# Shaping a nanobody against a ketosteroid isomerase-related protein

The target, a ketosteroid isomerase-related protein from Actinomycetota: MPAQTSVEKVRSYYTCVDKGDVPGLLALFAPDAVYHRPGYPPMNGRTELSRFYRGDRVIETGGHTLNSVTADDGGVAVQGTFAGVLKDGCEVSLRFADFFAFTDDGLFARRDTFFFSPMV

The starting binder, a 117-residue nanobody: EVQLVESGGGLVQPGGSLTLSCAASGFTVSTRIMAWYRQAPGKKRELVAFILINGRTSYMDSVKGRFTISRDNAKNSVYLQMNSLRAEDTAVYYCAAYDIRTFRESWGQGTLVTVSS

Modelled complex:
Amino acid sequence: MPAQTSVEKVRSYYTCVDKGDVPGLLALFAPDAVYHRPGYPPMNGRTELSRFYRGDRVIETGGHTLNSVTADDGGVAVQGTFAGVLKDGCEVSLRFADFFAFTDDGLFARRDTFFFSPMV
Amino acid sequence: EVQLVESGGGLVQPGGSLTLSCAASGFTVSTRIMAWYRQAPGKKRELVAFILINGRTSYMDSVKGRFTISRDNAKNSVYLQMNSLRAEDTAVYYCAAYDIRTFRESWGQGTLVTVSS
């Protein structure tokens, strides 16, 4: 003990989401976790997360490449790239960042996603 | 100033229908993610339905097929059509708007829906 580090849990998230393992990825989140992602209302709790991952998420297939994973007492930050195909058939390639905060029990309490895009 | 004003709540029998309205001012509804939430006494607020900028909609499982979110850009309003109402749909319903750039949120004051025989 501990059985799995915060970095290992974050890497497991991307493995699960890339292979469509929704039960697996949901198990990494706390029951009351919050996910903030551009383009959607905040998703509160596993029920709203399940709604997103099982239906609202527009990715059909794809994969994350983690270029940098940094951990400290505040959580885990990831910078990487994503390449995939949307449910409408469009191909996408983008850079992303994710910030994961954890409960004392080692589950994701919060996930914040940012996309690299010129806004100003 | 951004304002959201809900209306259309009331007392209805099980199996009945209601249409909730959310009139927006200070912004154009097509430029925001618009959502309906509800909160029953002693329960956590829950996301009922939303409509994205591109018009895509999503619903919580228990209301899918019974409720419809829509938006009318000419009236700058968002609606929640509620059909086949059940006792568990009793709640205060809130309209919310999210700025897609900042996640800044705006809320209405709520409208009460009571489903009772």

The site centres on the target loop Arg37-Pro38-Gly39-Tyr40-Pro41-Pro42, which offers rings for packing and backbone groups for hydrogen bonding. The target also presents His36 on a strand, helical Glu48 and Arg51, and loop residues Asp56, Val58 and Met119.

Initially, the binder meets the central loop through all its complementarity-determining regions (CDRs): Ile33 in CDR1, Phe50 and Leu52 in CDR2, and Tyr98 and Phe103 in CDR3. Below, residues belong to the binder unless assigned to the target, and numbering runs sequentially along each chain, without an antibody scheme.

All structures and binding outcomes here are computed predictions, unsupported by experiment. Each candidate is made from, and compared with, the best design so far, called the incumbent.

## Candidate 1

How does predicted affinity change with p.Ile33Trp and p.Phe103Asp?

It falls sharply. In the incumbent, Ile33 rests against target Gly39, Tyr40 and Pro41, and Phe103 against target His36, Arg37 and Pro38. The candidate cannot be placed reliably. Crowding by tryptophan or lost ring packing could be responsible.

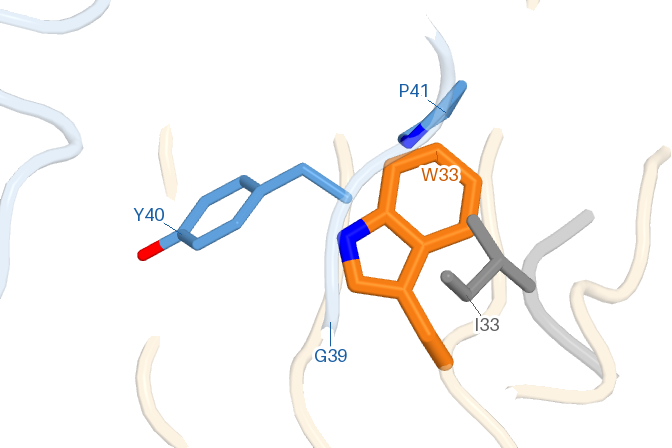
Replacement p.Ile33Trp, with the old side chain gray, the new one orange, and target Gly39, Tyr40 and Pro41 blue. In every panel, a dashed line is a polar contact in that particular model; a bond that most other predictions lack is treated as absent in the text.

## Candidate 2

Do p.Ser58Glu and p.Phe103Ile leave binding intact?

No, they severely impair predicted binding. Ser58 in CDR2 hydrogen-bonds to target Asp56, so glutamate might bring like charges together, while isoleucine removes the flat ring at 103. No dependable complex emerges to distinguish these explanations.

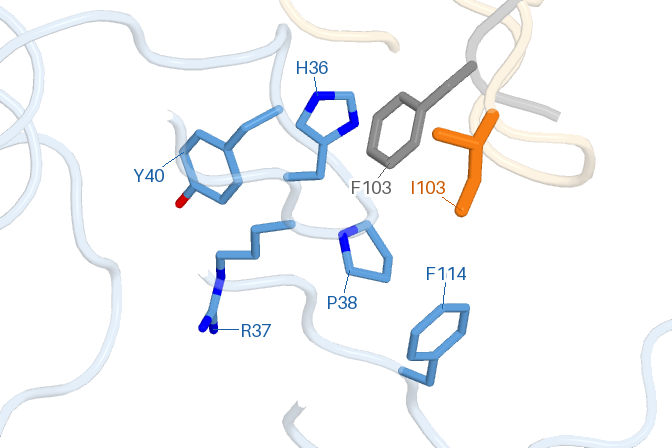
Replacement p.Phe103Ile with target His36, Arg37 and Pro38.

## Candidate 3

Would p.Tyr98Trp with p.Arg101Lys make a stronger or a weaker binder?

Stronger, the prediction suggests, and this becomes the incumbent. The partners stay the same: residue 98 packs against target Pro41 and Pro42, and residue 101 against target Met119. Tryptophan's broader aromatic face may cover the proline rings better.

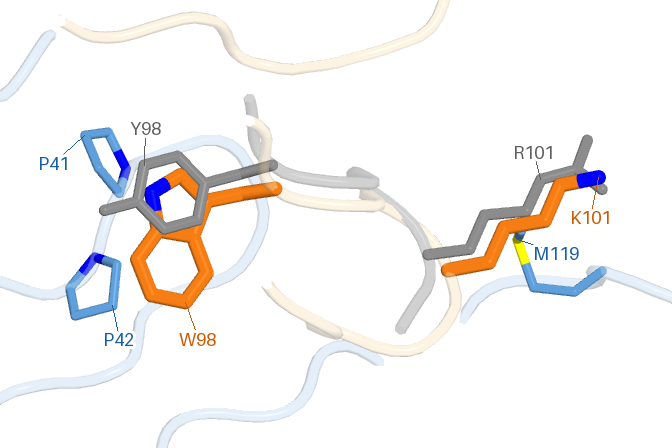
Replacements p.Tyr98Trp and p.Arg101Lys with target Pro41, Pro42 and Met119.

## Candidate 4

Does p.Phe103Arg cost us anything in binding?

Yes, much predicted binding is lost. Phe103 now lies against target His36 and Pro42, whereas the arginine variant finds no convincing placement. In this sequence, a flexible, charged side chain apparently cannot stand in for the ring.

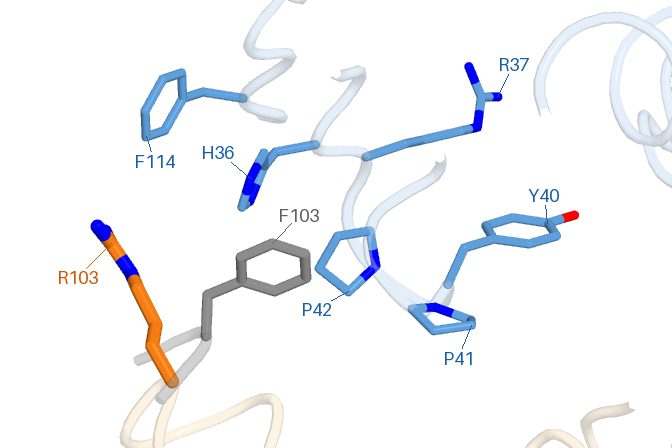
Replacement p.Phe103Arg with target His36, Arg37, Tyr40 and Pro42.

## Candidate 5

What happens to predicted affinity with p.Trp98Tyr?

It drops steeply. Trp98 covers target Pro41 and Pro42, and restoring tyrosine leaves the binding arrangement uncertain. This isolated reversal suggests that tryptophan matters here, and that Lys101 alone does not explain candidate 3's gain.

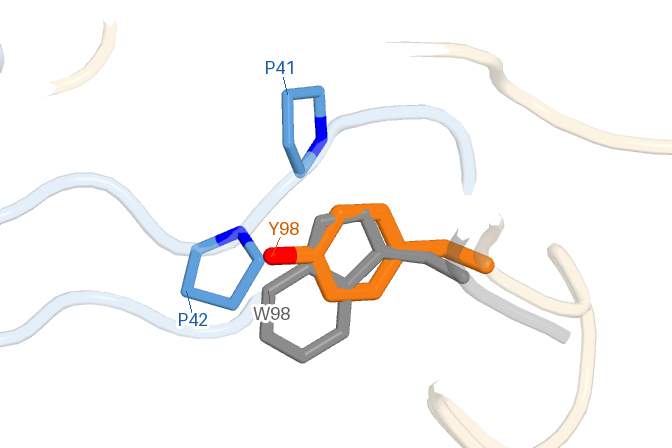
Replacement p.Trp98Tyr with target Pro41 and Pro42.

## Candidate 6

Does p.Lys101Pro leave binding intact?

No, it impairs predicted binding. Lys101 leans on target Met119, presumably through its hydrocarbon stem, while proline keeps no lasting contact and may constrain CDR3. Ile100 gains packing against target Pro38, evidently too little to compensate.

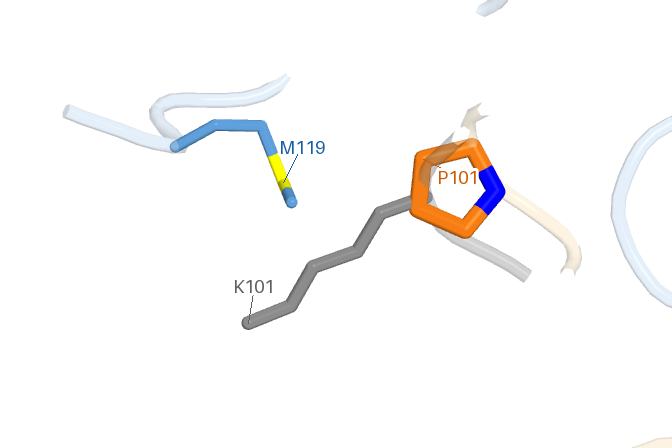
Replacement p.Lys101Pro with target Met119.

## Candidate 7

Would p.Phe50Trp with p.Phe103Asp bind more strongly or more weakly?

Far more weakly, by prediction. Trp50 keeps phenylalanine's contacts with target Tyr40 and Pro41 and also reaches target Asp56. However, Asp103 only grazes target His36 and gives up target Pro42, and the backbone of framework Leu47 loses its hydrogen bond to target Arg51. Either replacement could be unsettling the fit.

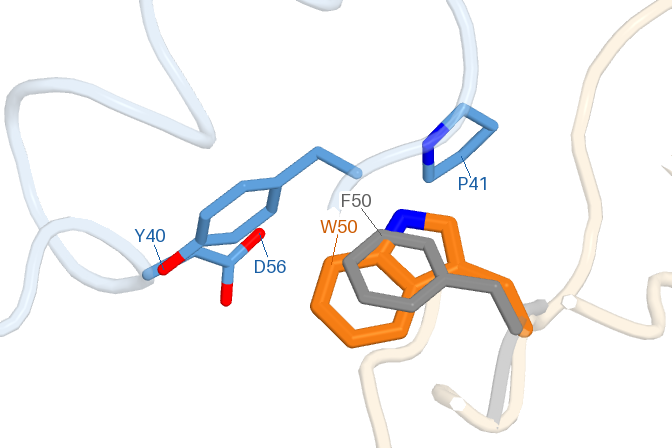
Replacement p.Phe50Trp with target Tyr40, Pro41 and Asp56.

## Candidate 8

Is there a binding cost to p.Arg56Lys with p.Trp98Tyr?

Yes, predicted binding declines. Arg56 in CDR2 hydrogen-bonds to target Tyr40 and the backbone of target Asp56, whereas lysine merely brushes target Val58. Tyr98 still meets the target prolines. The contacts do not explain why this pair suffers less than p.Trp98Tyr alone.

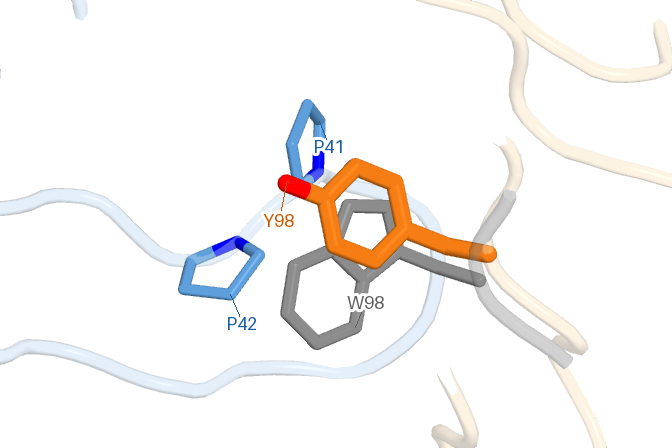
Replacement p.Trp98Tyr beside target Pro41 and Pro42.

## Candidate 9

How does predicted affinity respond to p.Ile100Asp?

It rises, and Asp100 joins the incumbent. Ile100 has no persistent partner, while aspartate hydrogen-bonds to the backbone of target Gly39. The gain probably comes from exchanging an idle hydrophobic group for a short acceptor, suited to glycine's accessible backbone.

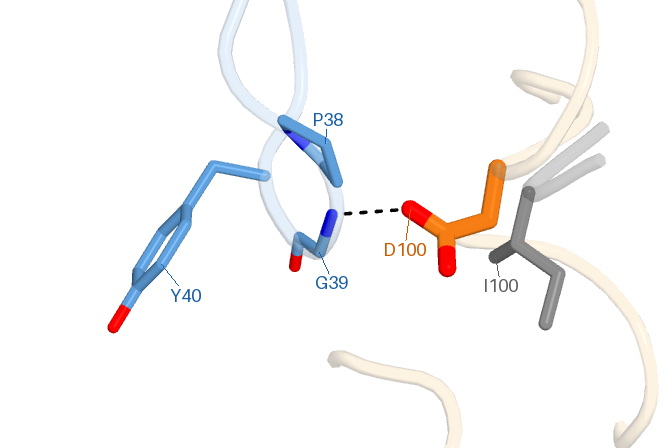
Replacement p.Ile100Asp with target Pro38, Gly39 and Tyr40.

## Candidate 10

Does binding stay intact with p.Trp98Phe and p.Asp100Gln?

No, predicted binding suffers badly, and no trustworthy arrangement emerges. Phenylalanine offers target Pro41 and Pro42 less surface than tryptophan, and glutamine may be poorly shaped for the bond to target Gly39. Their effects cannot be separated.

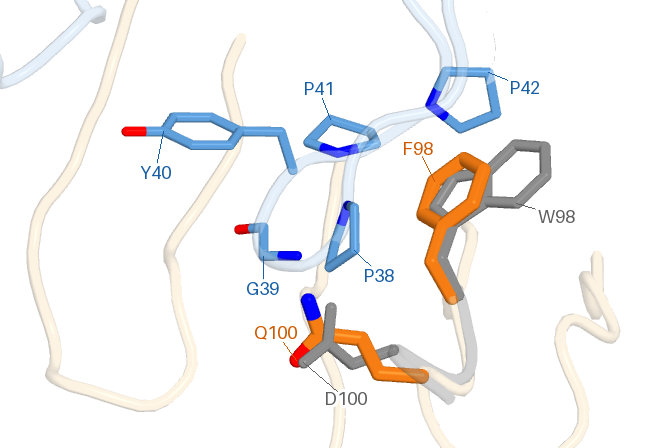
Replacements p.Trp98Phe and p.Asp100Gln, laid onto the earlier design's pose, with target Pro38 through Pro42.

## Candidate 11

Would p.Ile33Thr with p.Ser58Ala be a stronger or a weaker candidate?

Much weaker in predicted binding, with no reliable placement. Threonine shrinks the nonpolar surface facing target Gly39, Tyr40 and Pro41, and alanine lacks the hydroxyl that bonds to target Asp56. Either loss might matter.

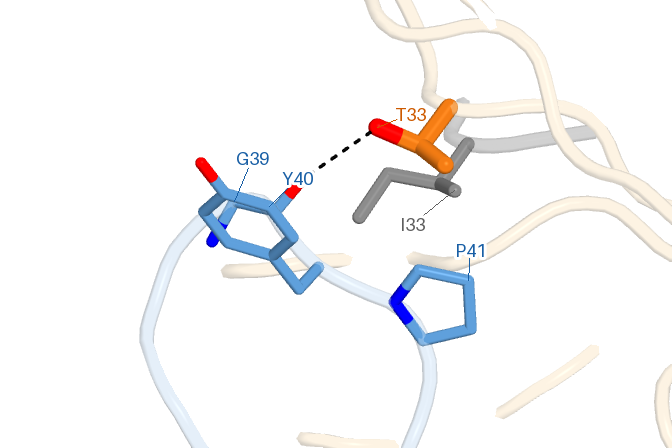
Replacement p.Ile33Thr with target Gly39, Tyr40 and Pro41.

## Candidate 12

Do p.Trp98Tyr and p.Phe103Gly cost us any binding?

No, predicted binding roughly holds, and the incumbent stays. Tyr98 retains the packing against target Pro41 and Pro42, while Gly103 abandons phenylalanine's contacts with target His36, Arg37 and Pro42. The ring at 103 thus seems dispensable here, though the contacts do not explain why the pair is tolerated.

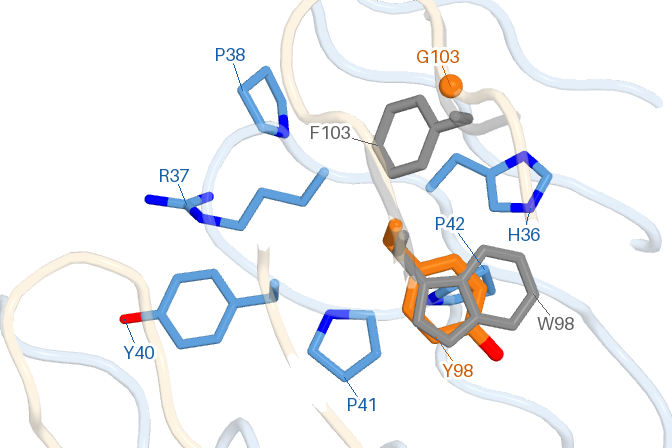
Replacements p.Trp98Tyr and p.Phe103Gly with target His36, Arg37, Pro41 and Pro42.

## Candidate 13

What do p.Phe50Val and p.Ser58Val do to predicted affinity?

It falls a long way, and the complex becomes uncertain. Valine at 50 is probably too short to match phenylalanine's packing against target Tyr40 and Pro41. At 58, its side chain cannot reproduce serine's hydrogen bond to target Asp56.

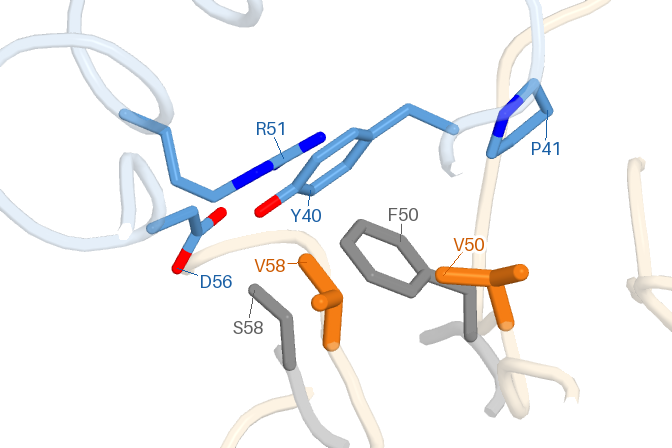
Replacements p.Phe50Val and p.Ser58Val with target Tyr40, Pro41, Arg51 and Asp56.

## Candidate 14

Do p.Arg32Tyr and p.Phe103Arg leave binding intact?

Yes, they improve predicted binding, and both enter the incumbent. Arg103 trades phenylalanine's packing against target His36, Arg37 and Pro42 for a hydrogen bond to the backbone of target Tyr40. Residue 32, in CDR1, makes no lasting target contact before or after.

Candidate 4 fares badly with the same arginine, but lacks Asp100 and Tyr32. Perhaps these accommodate it by reducing the binder's positive charge, although no variant isolates the cause.

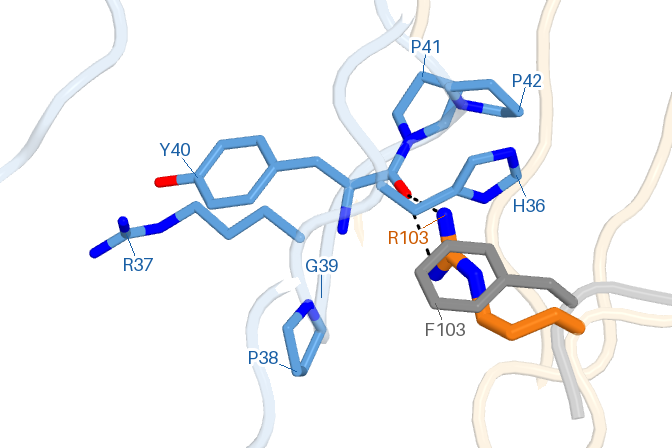
Replacement p.Phe103Arg with target His36 through Pro42.

## Candidate 15

Would p.Ser58Gly with p.Arg103Tyr strengthen or weaken binding?

They are predicted to weaken it greatly. Tyr103 keeps the bond to target Tyr40's backbone and adds packing against target His36 and Pro42. Yet Gly58 loses the bond to target Asp56, and Leu47 loses its bond and packing with target Arg51. These losses suggest, without proving, that position 58 is responsible.

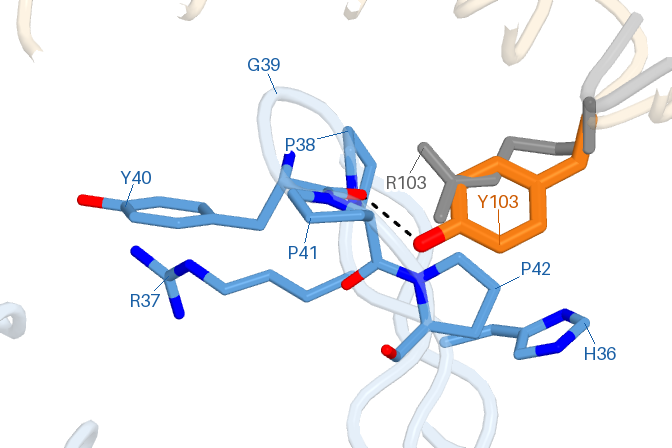
Replacement p.Arg103Tyr with target His36 through Pro42.

## Candidate 16

Does p.Arg56Met carry a cost in binding?

Yes, predicted binding drops. Methionine rests against target Asp56 but cannot make arginine's hydrogen bonds to that residue's backbone and to target Tyr40. Since lysine also misses them, arginine's branched, hydrogen-donating tip seems more useful than length or charge alone.

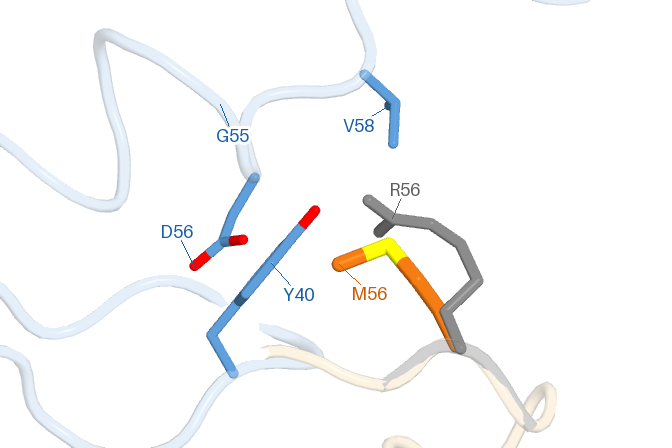
Replacement p.Arg56Met with target Tyr40, Gly55, Asp56 and Val58.

## Candidate 17

How does predicted affinity change with p.Trp98Tyr and p.Asp100Gln?

It falls. Asp100 now packs against target Pro38 besides bonding to target Gly39, whereas glutamine only skims that glycine. Tyr98 keeps the proline contacts, so the visible loss is at 100, though the smaller ring may contribute.

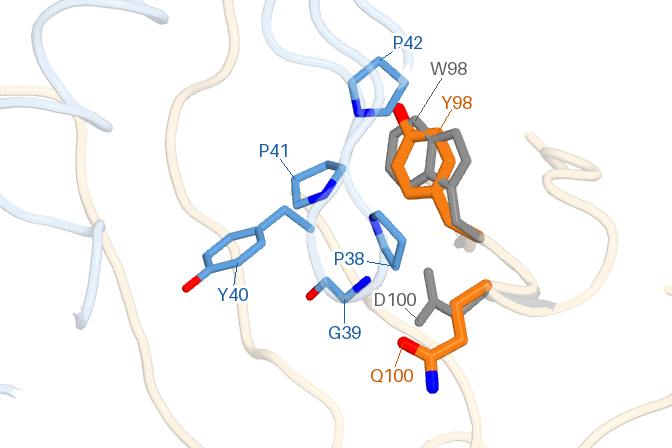
Replacements p.Trp98Tyr and p.Asp100Gln with target Pro38 through Pro42.

## Candidate 18

Is binding preserved with p.Leu52Ile and p.Asp100Thr?

No, predicted binding is impaired. Leu52 sits against target Tyr40, but isoleucine makes only a glancing contact with target Gly39. Thr100 loses aspartate's hold on target Pro38 and Gly39. Both new side chains branch close to the backbone, which may limit their reach.

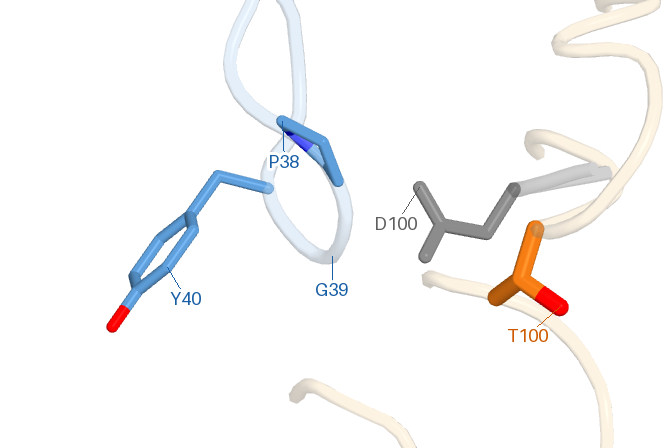
Replacement p.Asp100Thr with target Pro38, Gly39 and Tyr40.

## Candidate 19

Would p.Phe50Met with p.Tyr59Asn make a stronger or a weaker binder?

Weaker, according to the prediction. Met50 keeps phenylalanine's partners, target Tyr40, Pro41 and Asp56, and CDR2 residue 59 scarcely reaches target Arg51 either way. Leu47 loses its backbone bond to target Arg51, suggesting a shift that the local contacts do not explain.

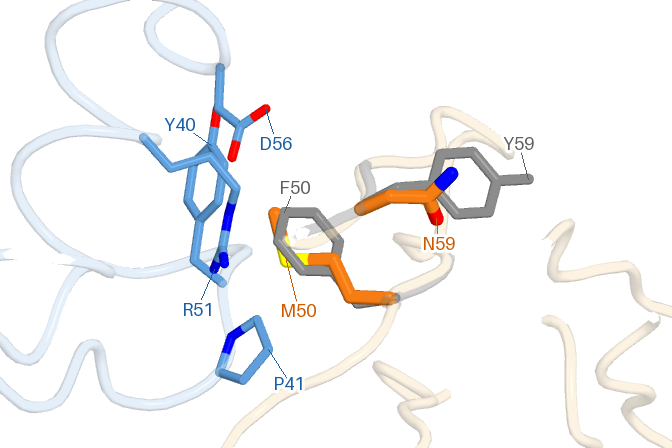
Replacements p.Phe50Met and p.Tyr59Asn with target Tyr40, Pro41, Arg51 and Asp56.

## The resulting design

The best design overall is candidate 14: EVQLVESGGGLVQPGGSLTLSCAASGFTVSTYIMAWYRQAPGKKRELVAFILINGRTSYMDSVKGRFTISRDNAKNSVYLQMNSLRAEDTAVYYCAAWDDKTRRESWGQGTLVTVSS

It carries p.Arg32Tyr, p.Tyr98Trp, p.Ile100Asp, p.Arg101Lys and p.Phe103Arg. Its predicted binding is far better than the starting nanobody's, and its interface is modelled with confidence.

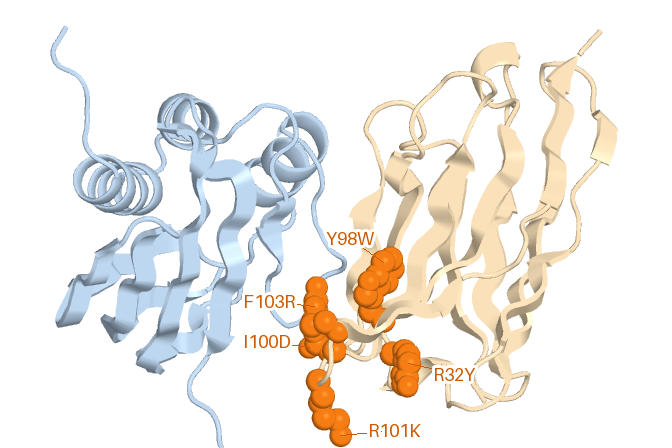
The whole final complex, with the target pale blue, the binder pale orange, and side chains that differ from the start as orange spheres.

## What this target wants

The predictions favor nonpolar cover over target Gly39 through Pro42. Tryptophan at 98 has the most direct support, although tyrosine is tolerated alongside Gly103. Ile33, Phe50 and Leu52 also look worth keeping, but are only ever replaced in pairs with other positions.

Around that packing, they favor well-placed hydrogen bonds: a short acceptor, Asp100, for target Gly39; a branched donor, Arg56, for target Tyr40 and Asp56; and, on paired evidence, a small hydroxyl, Ser58, for target Asp56. A long side chain at 101 reaches target Met119. Position 103 depends on context, with arginine favored only in the company of Tyr32 and Asp100.

The predictions discourage proline at 101, aspartate at 103, resizing residues 33 and 50, and losing the hydrogen bonds at 56, 58 and 100. They also favor preserving the backbone bond from framework Leu47 to target Arg51, whose loss repeatedly accompanies weaker predicted binding.